Engineer: The target is a bacterial ubiquitin-like domain-containing protein: MSQDNKSPGENSGKDHNDDDVVLEIATPNGVFRGTFDKNEKVEKVIKEVVKDRDLAEGDAFELYYGDVHLEPVNRPLVSFGLKKGRYKLTLVATGSGV

The starting antibody Fv is: VH: QVQLQESGPGLVKPSETLSLTCTVSGFSPSPAAIHWVRQAPGKGLEWLGVIFGIGDTAYNTPFTSRLTISVDTSKNQFSLKLSSVTAADTAVYYCARQEDTALDHWGQGTLVTVSS VL: EIVLTQSPDFQSVTPKEKVTITCRASQSVSDFLHWYQQKPDQSPKLLIKHASTLESGIPSRFSGSGSGTDFTLTINSLEAEDAATYYCQQLSVLRSTFGQGTKLEIK

The predicted pose of the binder on its target:
């Protein structure tokens, strides 16, 4: 079916410019590393990390840049100062979202 | 052409509030990450805190009750307020831009002396 | 809090010698460790980012290495203009810290 969350055309065309954000994300199940467009929403990053790291889909997760909780999750990465470069974030399980 | 410049009063009385402005040019203040760092005479660098261009902040733990960092994006200005100052707050105060987690551009610094 | 401890605090050096400065973190900072040079009465200047990436315009005699908790700044043929205080900084978490500094003077 559709697998457009890692489409080379969209990210590859933009990955060679100032829009690339490389994230190293500590998770309960190891470290995720990936490249996102700076305009990507936090919610999409969380979904991709949860999928890649085989984290429990029934859990709620929050993304942190240091002590700063990246919320609301519909904000783009760049709105938190995350733009061209590499950053370390933390994904924290906060319990059942149900 | 990225520039940062700190400004404010050079002398502040004990117990009062220290107020500084960092005026920036050559980049958009939103979305920017600006750090404040100070250096007491003859001492090392002390990180104070950071603000992202839309207002999210994080502060060094000893300063959380006294420090406020803010931004006015329409004026290209970041501000630092430190309340209840003592002689221990005498320092050169710097603002610096975060890029790729490093502080790649620094203002020239402004000395603030806390004295009666 | 992540504490960065530099060594030495002070070193008197002869031009053309190789100089090594270390920075040890109290917990892993991965490679989110940066080096700055500060000359008297000047602002700090970024030398190396992410442990080993030389900033544009910095002379190639400067190099950095390390990951995790142990980092090294090397000057591979000291010049007189390199007399300065050097700081490491971590920003692996948003709450950043600096090392206490290493002052280099010319003999």
């Amino acid at each position: 079916m559709s697998q457009d969350n890692k489409s080379p055309g969209e990210n590859s065309g933009k990955d060679h410019n100032d829009d690339d954000v490389v994230l190293e994300i500590a998770t309960p199940n190891g470290v995720f590393r990936g490249t996102f467009d700076k305009n990507e929403k936090v919610e999409k990053v969380i979904k991709e990390v949860v999928k890649d790291r085989d984290l429990a889909e029934g859990d709620a997760f929050e993304l942190y840049y240091g002590d700063v909780h990246l919320e609301p999750v519909n904000r783009p990465l760049v709105s938190f100062g995350l733009k061209k470069g590499r950053y370390k974030l933390t994904l924290v399980a906060t319990g059942s979202g149900v | 052409q990225v520039q940062l410049q700190e400004s404010g009063p050079g002398l502040v009385k004990p117990s009062e509030t220290l107020s500084l402005t960092c005026t920036v040019s050559g980049f958009s203040p939103s979305p920017a990450a600006i750090h404040w760092v100070r250096q007491a005479p003859g001492k090392g660098l002390e990180w104070l805190g950071v603000i992202f261009g839309i207002g999210d902040t994080a502060y060094n733990t000893p300063f959380t009750s006294r420090l406020t960092i803010s931004v006015d994006t329409s004026k290209n200005q970041f501000s630092l307020k430190l309340s209840s100052v003592t002689a221990a707050d005498t320092a050169v105060y710097y603002c610096a831009r975060q890029e790729d987690t490093a502080l790649d551009h620094w203002g020239q610094g402004t000395l603030v002396t806390v004295s009666s | 809090e992540i504490v960065l401890t530099q060594s030495p605090d002070f070193q008197s050096v002869t031009p053309k010698e190789k100089v090594t400065i270390t920075c040890r973190a109290s917990q892993s900072v991965s490679d989110f460790l940066h080096w700055y040079q500060q000359k008297p009465d000047q602002s700090p200047k970024l030398l190396i980012k992410h442990a080993s990436t030389l900033e544009s315009g910095i002379p190639s005699r400067f190099s950095g290495s390390g990951s995790g908790t142990d980092f090294t700044l090397t000057i591979n043929s000291l010049e007189a203009e390199d007399a300065a205080t050097y700081y490491c900084q971590q920003l692996s978490v948003l709450r950043s810290t600096f090392g206490q500094g290493t002052k280099l003077e010319i003999k």

Where do they meet?

Analyst: The site combines target Tyr65, Val68, Phe80 and Tyr87 with charged Asp67, Arg75, Lys83, Arg86 and Lys88. Antibody residues are always marked heavy or light, and numbering is sequential along each chain. All structures and binding effects here are computed, not measured.

Engineer: Heavy Glu99 forms a salt bridge with target Lys83. What does heavy E99W do?

Analyst: Predicted affinity falls, and no reliable pose emerges. Tryptophan probably costs the charge pair while adding awkward bulk.

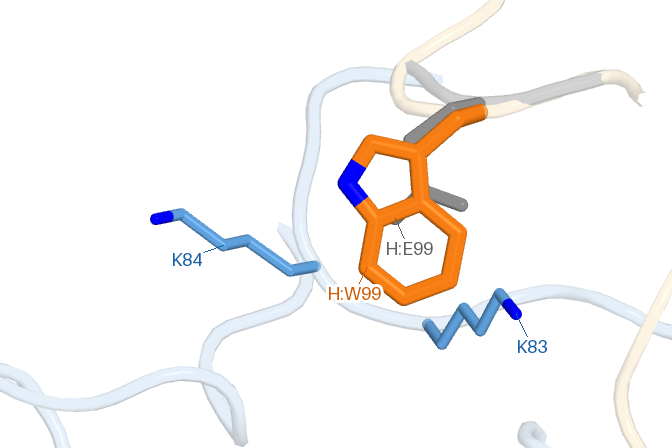
Heavy E99W overlaid on the earlier pose near target Lys83 and Lys84, with the old side chain gray, the new orange and target residues blue. These views use one predicted model apiece and draw its polar contacts as dashes; the description keeps to bonds found in a majority of the models.

Engineer: Heavy Asp56 touches target Val68 and pairs with Arg75. How about heavy D56L?

Analyst: This design is expected to be a weaker binder. Its placement is uncertain, but leucine cannot keep the salt bridge, which seems to matter in this setting.

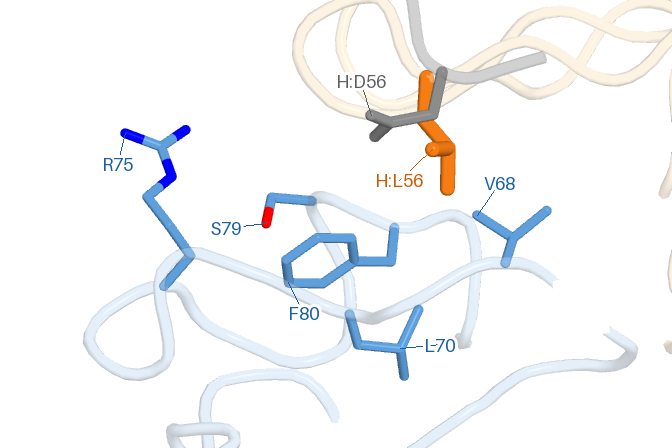
Heavy D56L near target Val68, Arg75 and Phe80.

Engineer: Heavy Asp100 contacts target Gly85 and hydrogen-bonds to the Arg86 backbone, while light Phe32 lies against Arg86, Tyr87 and Lys88. What about heavy D100S with light F32Y?

Analyst: The predicted effect is negative, with no dependable pose. Either the shorter serine or tyrosine's added hydroxyl could be responsible.

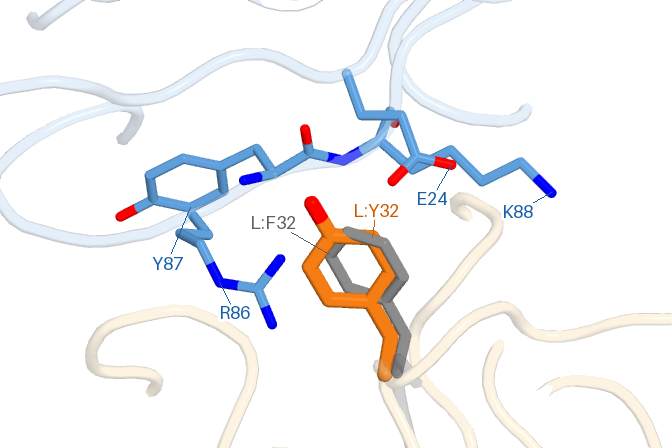
Light F32Y overlaid on the earlier pose near target Arg86, Tyr87 and Lys88.

Engineer: Light D31K replaces an aspartate paired with target Arg86. What follows?

Analyst: It is expected to reduce affinity. The geometry is unresolved, but lysine beside arginine would plausibly turn attraction into repulsion.

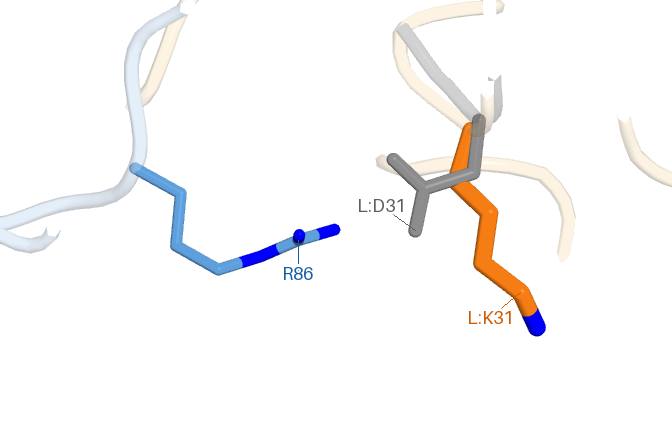
Light D31K overlaid on the earlier pose near target Arg86.

Engineer: And heavy T57R, where threonine only grazes target Val68?

Analyst: That is predicted to be damaging. No convincing pose results, and such a marginal contact doesn't explain the loss.

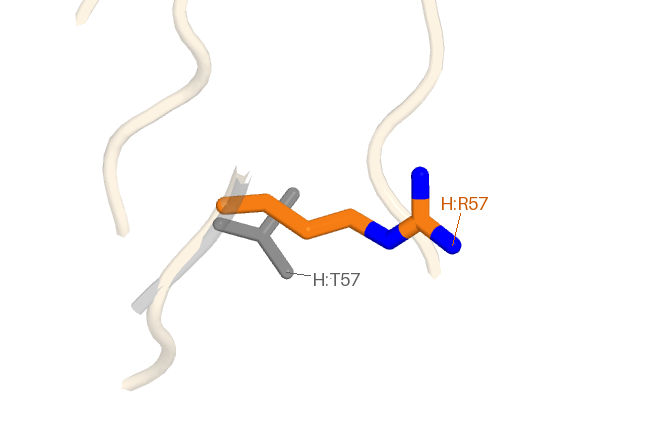
Heavy T57R overlaid on the earlier pose, with no target residue close enough to draw.

Engineer: Suppose heavy D56N, at the contact with target Val68 and Arg75, accompanies light S92F, where serine brushes Lys88.

Analyst: Predicted affinity falls, and the arrangement is uncertain. Neutralizing the aspartate or crowding in phenylalanine might explain it.

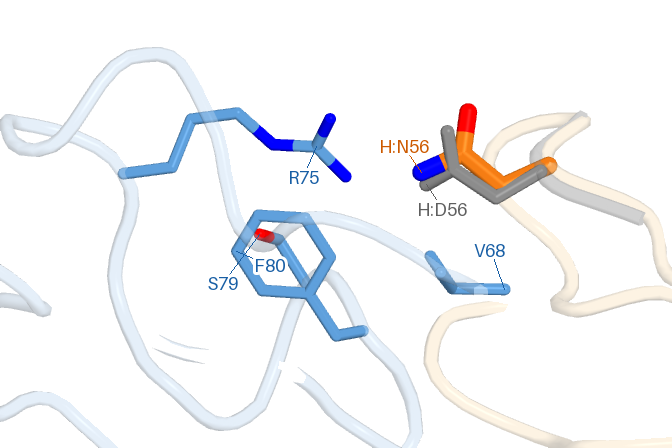
Heavy D56N overlaid on the earlier pose near target Val68 and Arg75.

Engineer: Light His50 rests against target Arg86 and hydrogen-bonds to it, while light Arg95 pairs with Asp67. What about light H50V with light R95H?

Analyst: Together they are expected to reduce affinity. There is no trustworthy pose, though both polar interactions are presumably at risk.

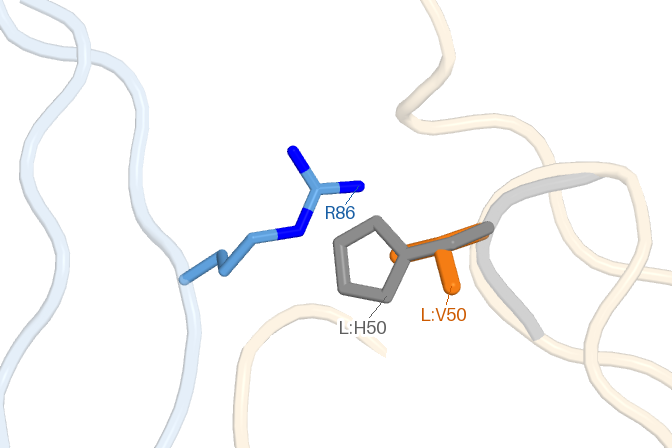
Light H50V overlaid on the earlier pose near target Arg86.

Engineer: And light R95H alone, changing only the partner of target Asp67?

Analyst: It is predicted to be tolerated, although histidine makes no lasting contact. That points to light H50V, alone or in combination, as the previous design's problem. The starting design remains the baseline.

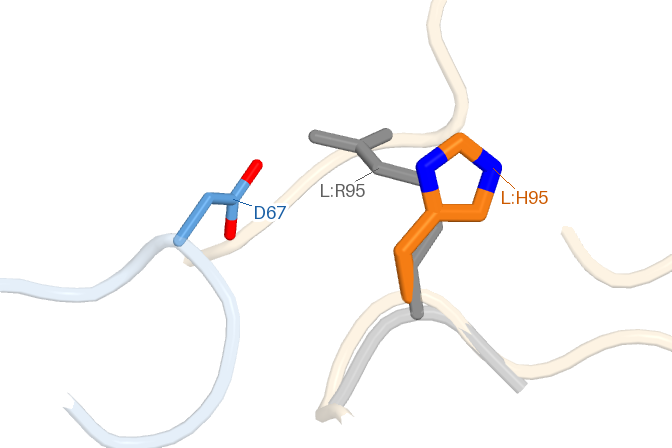
Light R95H near target Asp67.

Engineer: Heavy Phe52 sits against target Tyr65, Val68 and Phe80. How does heavy F52H fare?

Analyst: The predicted effect is negative, without a settled pose. A smaller, more polar ring probably suits this hydrophobic patch less well.

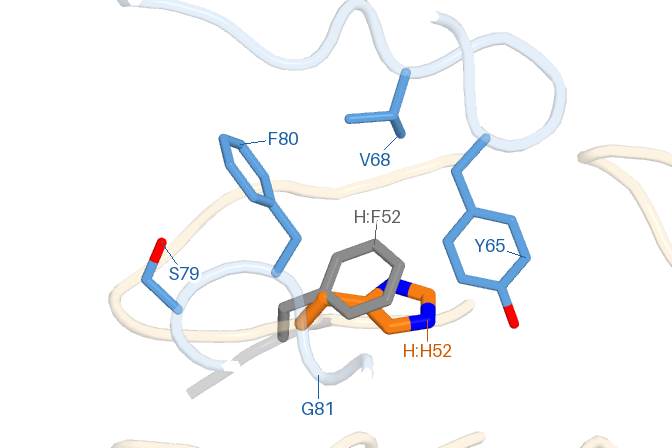
Heavy F52H overlaid on the earlier pose near target Tyr65, Val68 and Phe80.

Engineer: Heavy Pro31 touches target Val78 and Ser79, while heavy Ala33 has no consistent partner. What about heavy P31S with heavy A33I?

Analyst: Predicted affinity rises sharply, and this becomes the baseline. Heavy Ser31 keeps Val78, and heavy Ile33 reaches Gly81. Heavy Ile54 shifts from Arg75 to Phe80, and heavy Asp56 loses its Arg75 salt bridge. Isoleucine may fill a gap while serine relaxes the loop, but neither replacement can be credited separately.

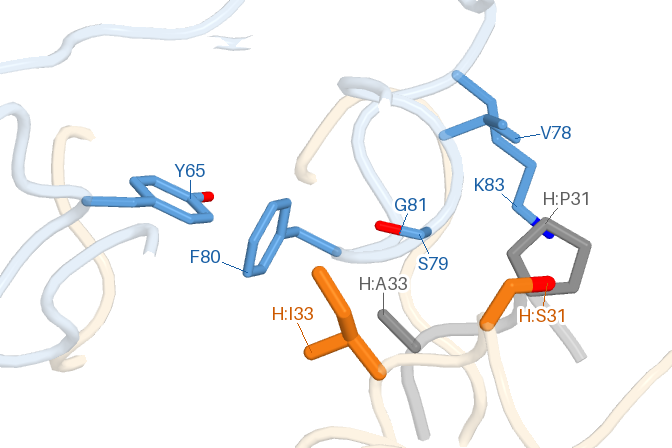
Heavy P31S and A33I near target Val78, Ser79 and Gly81.

Engineer: Light Val93 skims target Tyr65 and Gly66. What does light V93N do?

Analyst: Predicted affinity holds about level, so the baseline stays. Asparagine only brushes those residues and Lys88, suggesting a peripheral position.

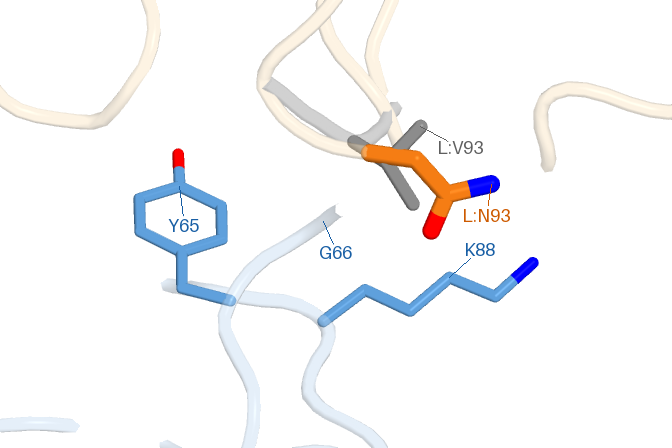
Light V93N near target Tyr65, Gly66 and Lys88.

Engineer: And heavy T101V, where threonine lies against target Tyr87?

Analyst: That design is expected to be a much weaker binder, and it lacks a reliable pose. Valine is similar in size, so threonine's hydroxyl probably matters, though the contacts don't show how.

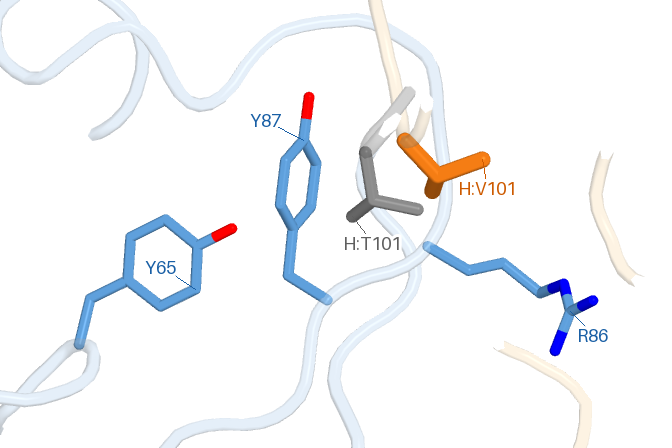
Heavy T101V overlaid on the earlier pose near target Tyr65, Arg86 and Tyr87.

Engineer: What about light R95L, at the salt bridge with target Asp67?

Analyst: It is predicted to be damaging. Leucine finds no stable contact. Histidine lost the same bridge harmlessly on the earlier baseline, so polarity may matter more here than the charge pair.

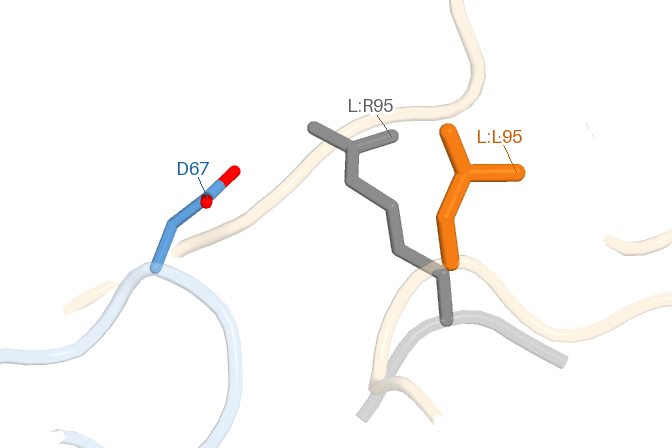
Light R95L near target Asp67.

Engineer: Light Ser30 barely reaches target Lys88. How does light S30D fare?

Analyst: It is expected to enhance affinity and joins the baseline. Aspartate forms a salt bridge with Lys88, which apparently outweighs the like charge of nearby target Glu24.

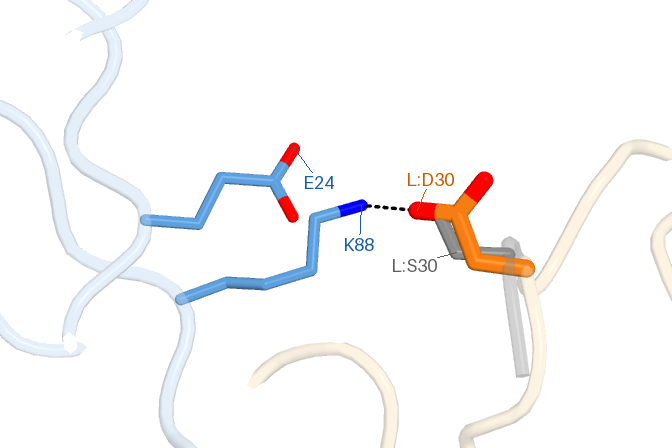
Light S30D near target Glu24 and Lys88.

Engineer: Light Ser92 also grazes target Lys88. What about light S92I?

Analyst: The predicted effect is neutral, so serine stays. Isoleucine packs against Lys88, and light Val93 settles against Tyr65, but the added contact brings no evident benefit.

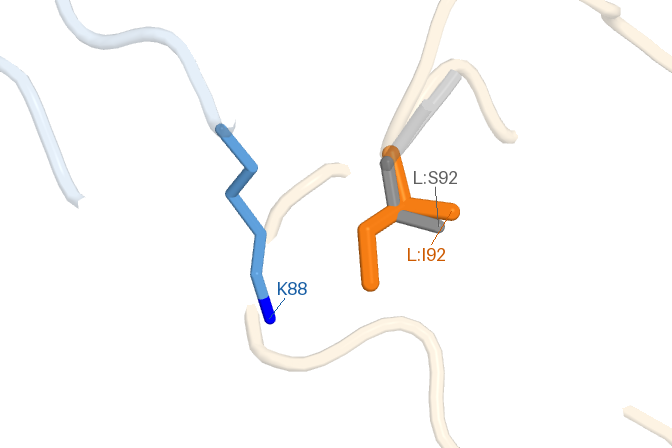
Light S92I near target Lys88.

Engineer: Heavy Asp56 now touches just target Val68. What does heavy D56L do on this baseline?

Analyst: The predicted effect is positive, and the replacement is kept. Leucine contacts both Val68 and Phe80, while light His50 loses its packing against Arg86. Earlier, this replacement sacrificed a salt bridge. With that bridge already gone, leucine probably adds hydrophobic contact at little cost.

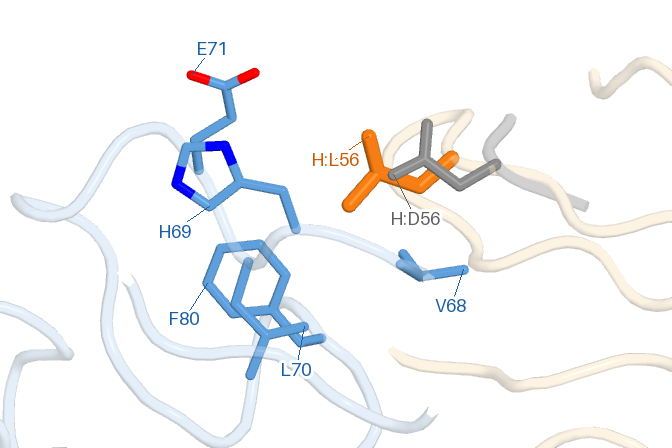
Heavy D56L near target Val68, Leu70 and Phe80.

Engineer: And light V93N here, with valine lightly touching target Tyr65, Gly66 and Lys88?

Analyst: Again it is predicted to be tolerated, and valine stays. Asparagine skims only Tyr65 and Gly66, so neither side chain seems to contribute much.

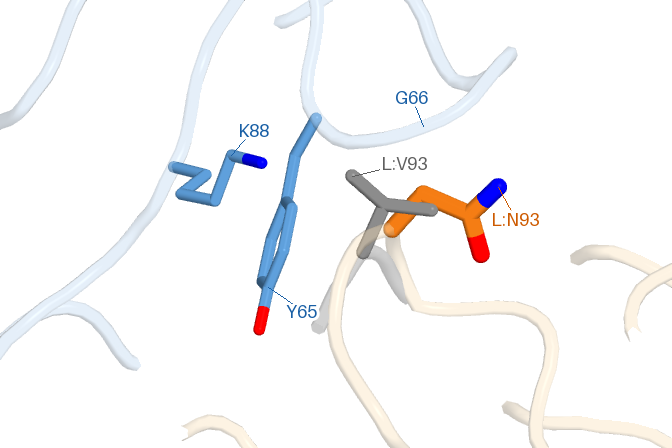
Light V93N beside target Tyr65, Gly66 and Lys88.

Engineer: Light His50 now just brushes target Arg86, and light Arg95 still pairs with Asp67. What about light H50D with light R95I?

Analyst: Predicted affinity falls steeply. Light Asp50 gains a salt bridge with Arg86, while light Ile95 scarcely reaches Asp67. A hydrophobic residue there may hurt, as leucine did, but the aspartate could also contribute.

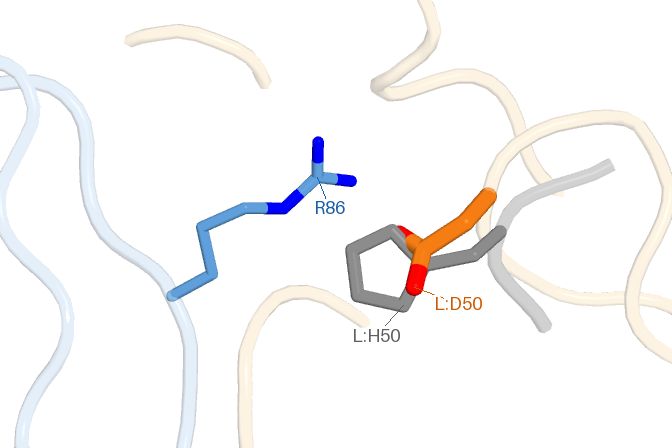
Light H50D near target Arg86.

Engineer: Which design ranks highest overall?

Analyst: The one carrying heavy P31S, A33I and D56L with light S30D. It has a confidently modelled interface and is expected to be a much stronger binder than the start: VH: QVQLQESGPGLVKPSETLSLTCTVSGFSPSSAIIHWVRQAPGKGLEWLGVIFGIGLTAYNTPFTSRLTISVDTSKNQFSLKLSSVTAADTAVYYCARQEDTALDHWGQGTLVTVSS VL: EIVLTQSPDFQSVTPKEKVTITCRASQSVDDFLHWYQQKPDQSPKLLIKHASTLESGIPSRFSGSGSGTDFTLTINSLEAEDAATYYCQQLSVLRSTFGQGTKLEIK

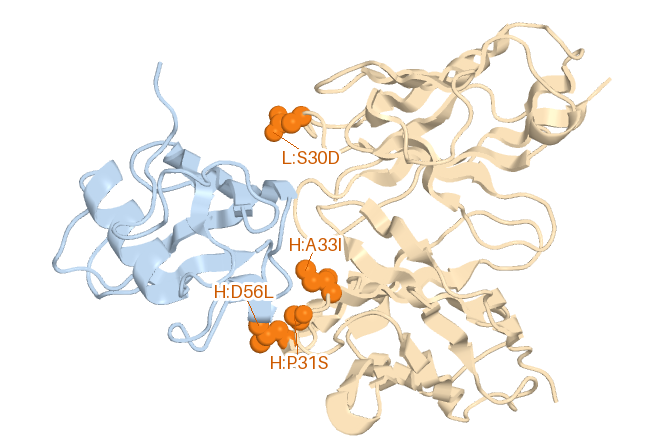
The final complex, with the target pale blue, the binder pale orange and side chains differing from the start as orange spheres.

Engineer: What does this target want from a binder?

Analyst: The predictions favor hydrophobic cover over target Tyr65, Val68 and Phe80, supplied by heavy Phe52, Ile54 and Leu56 and light Leu94. Heavy Ser31 and Ile33 are favored as a pair, and leucine at heavy 56 helps only in the later setting, where the Arg75 bridge is absent.

Around that patch, they favor complementary charges: heavy Glu99 for target Lys83, light Asp31 for Arg86 and light Asp30 for Lys88, with arginine or perhaps another polar residue at light 95 facing Asp67. They also favor keeping heavy Thr101 against Tyr87. The best design retains hydrogen bonds from heavy Gln98 and Asp100, along with light Phe32 and His50.

They disfavor reversing or removing the acidic partners of Lys83 and Arg86, making heavy 52 more polar, removing the hydroxyl at heavy 101, and placing arginine at heavy 57 or an aliphatic residue at light 95.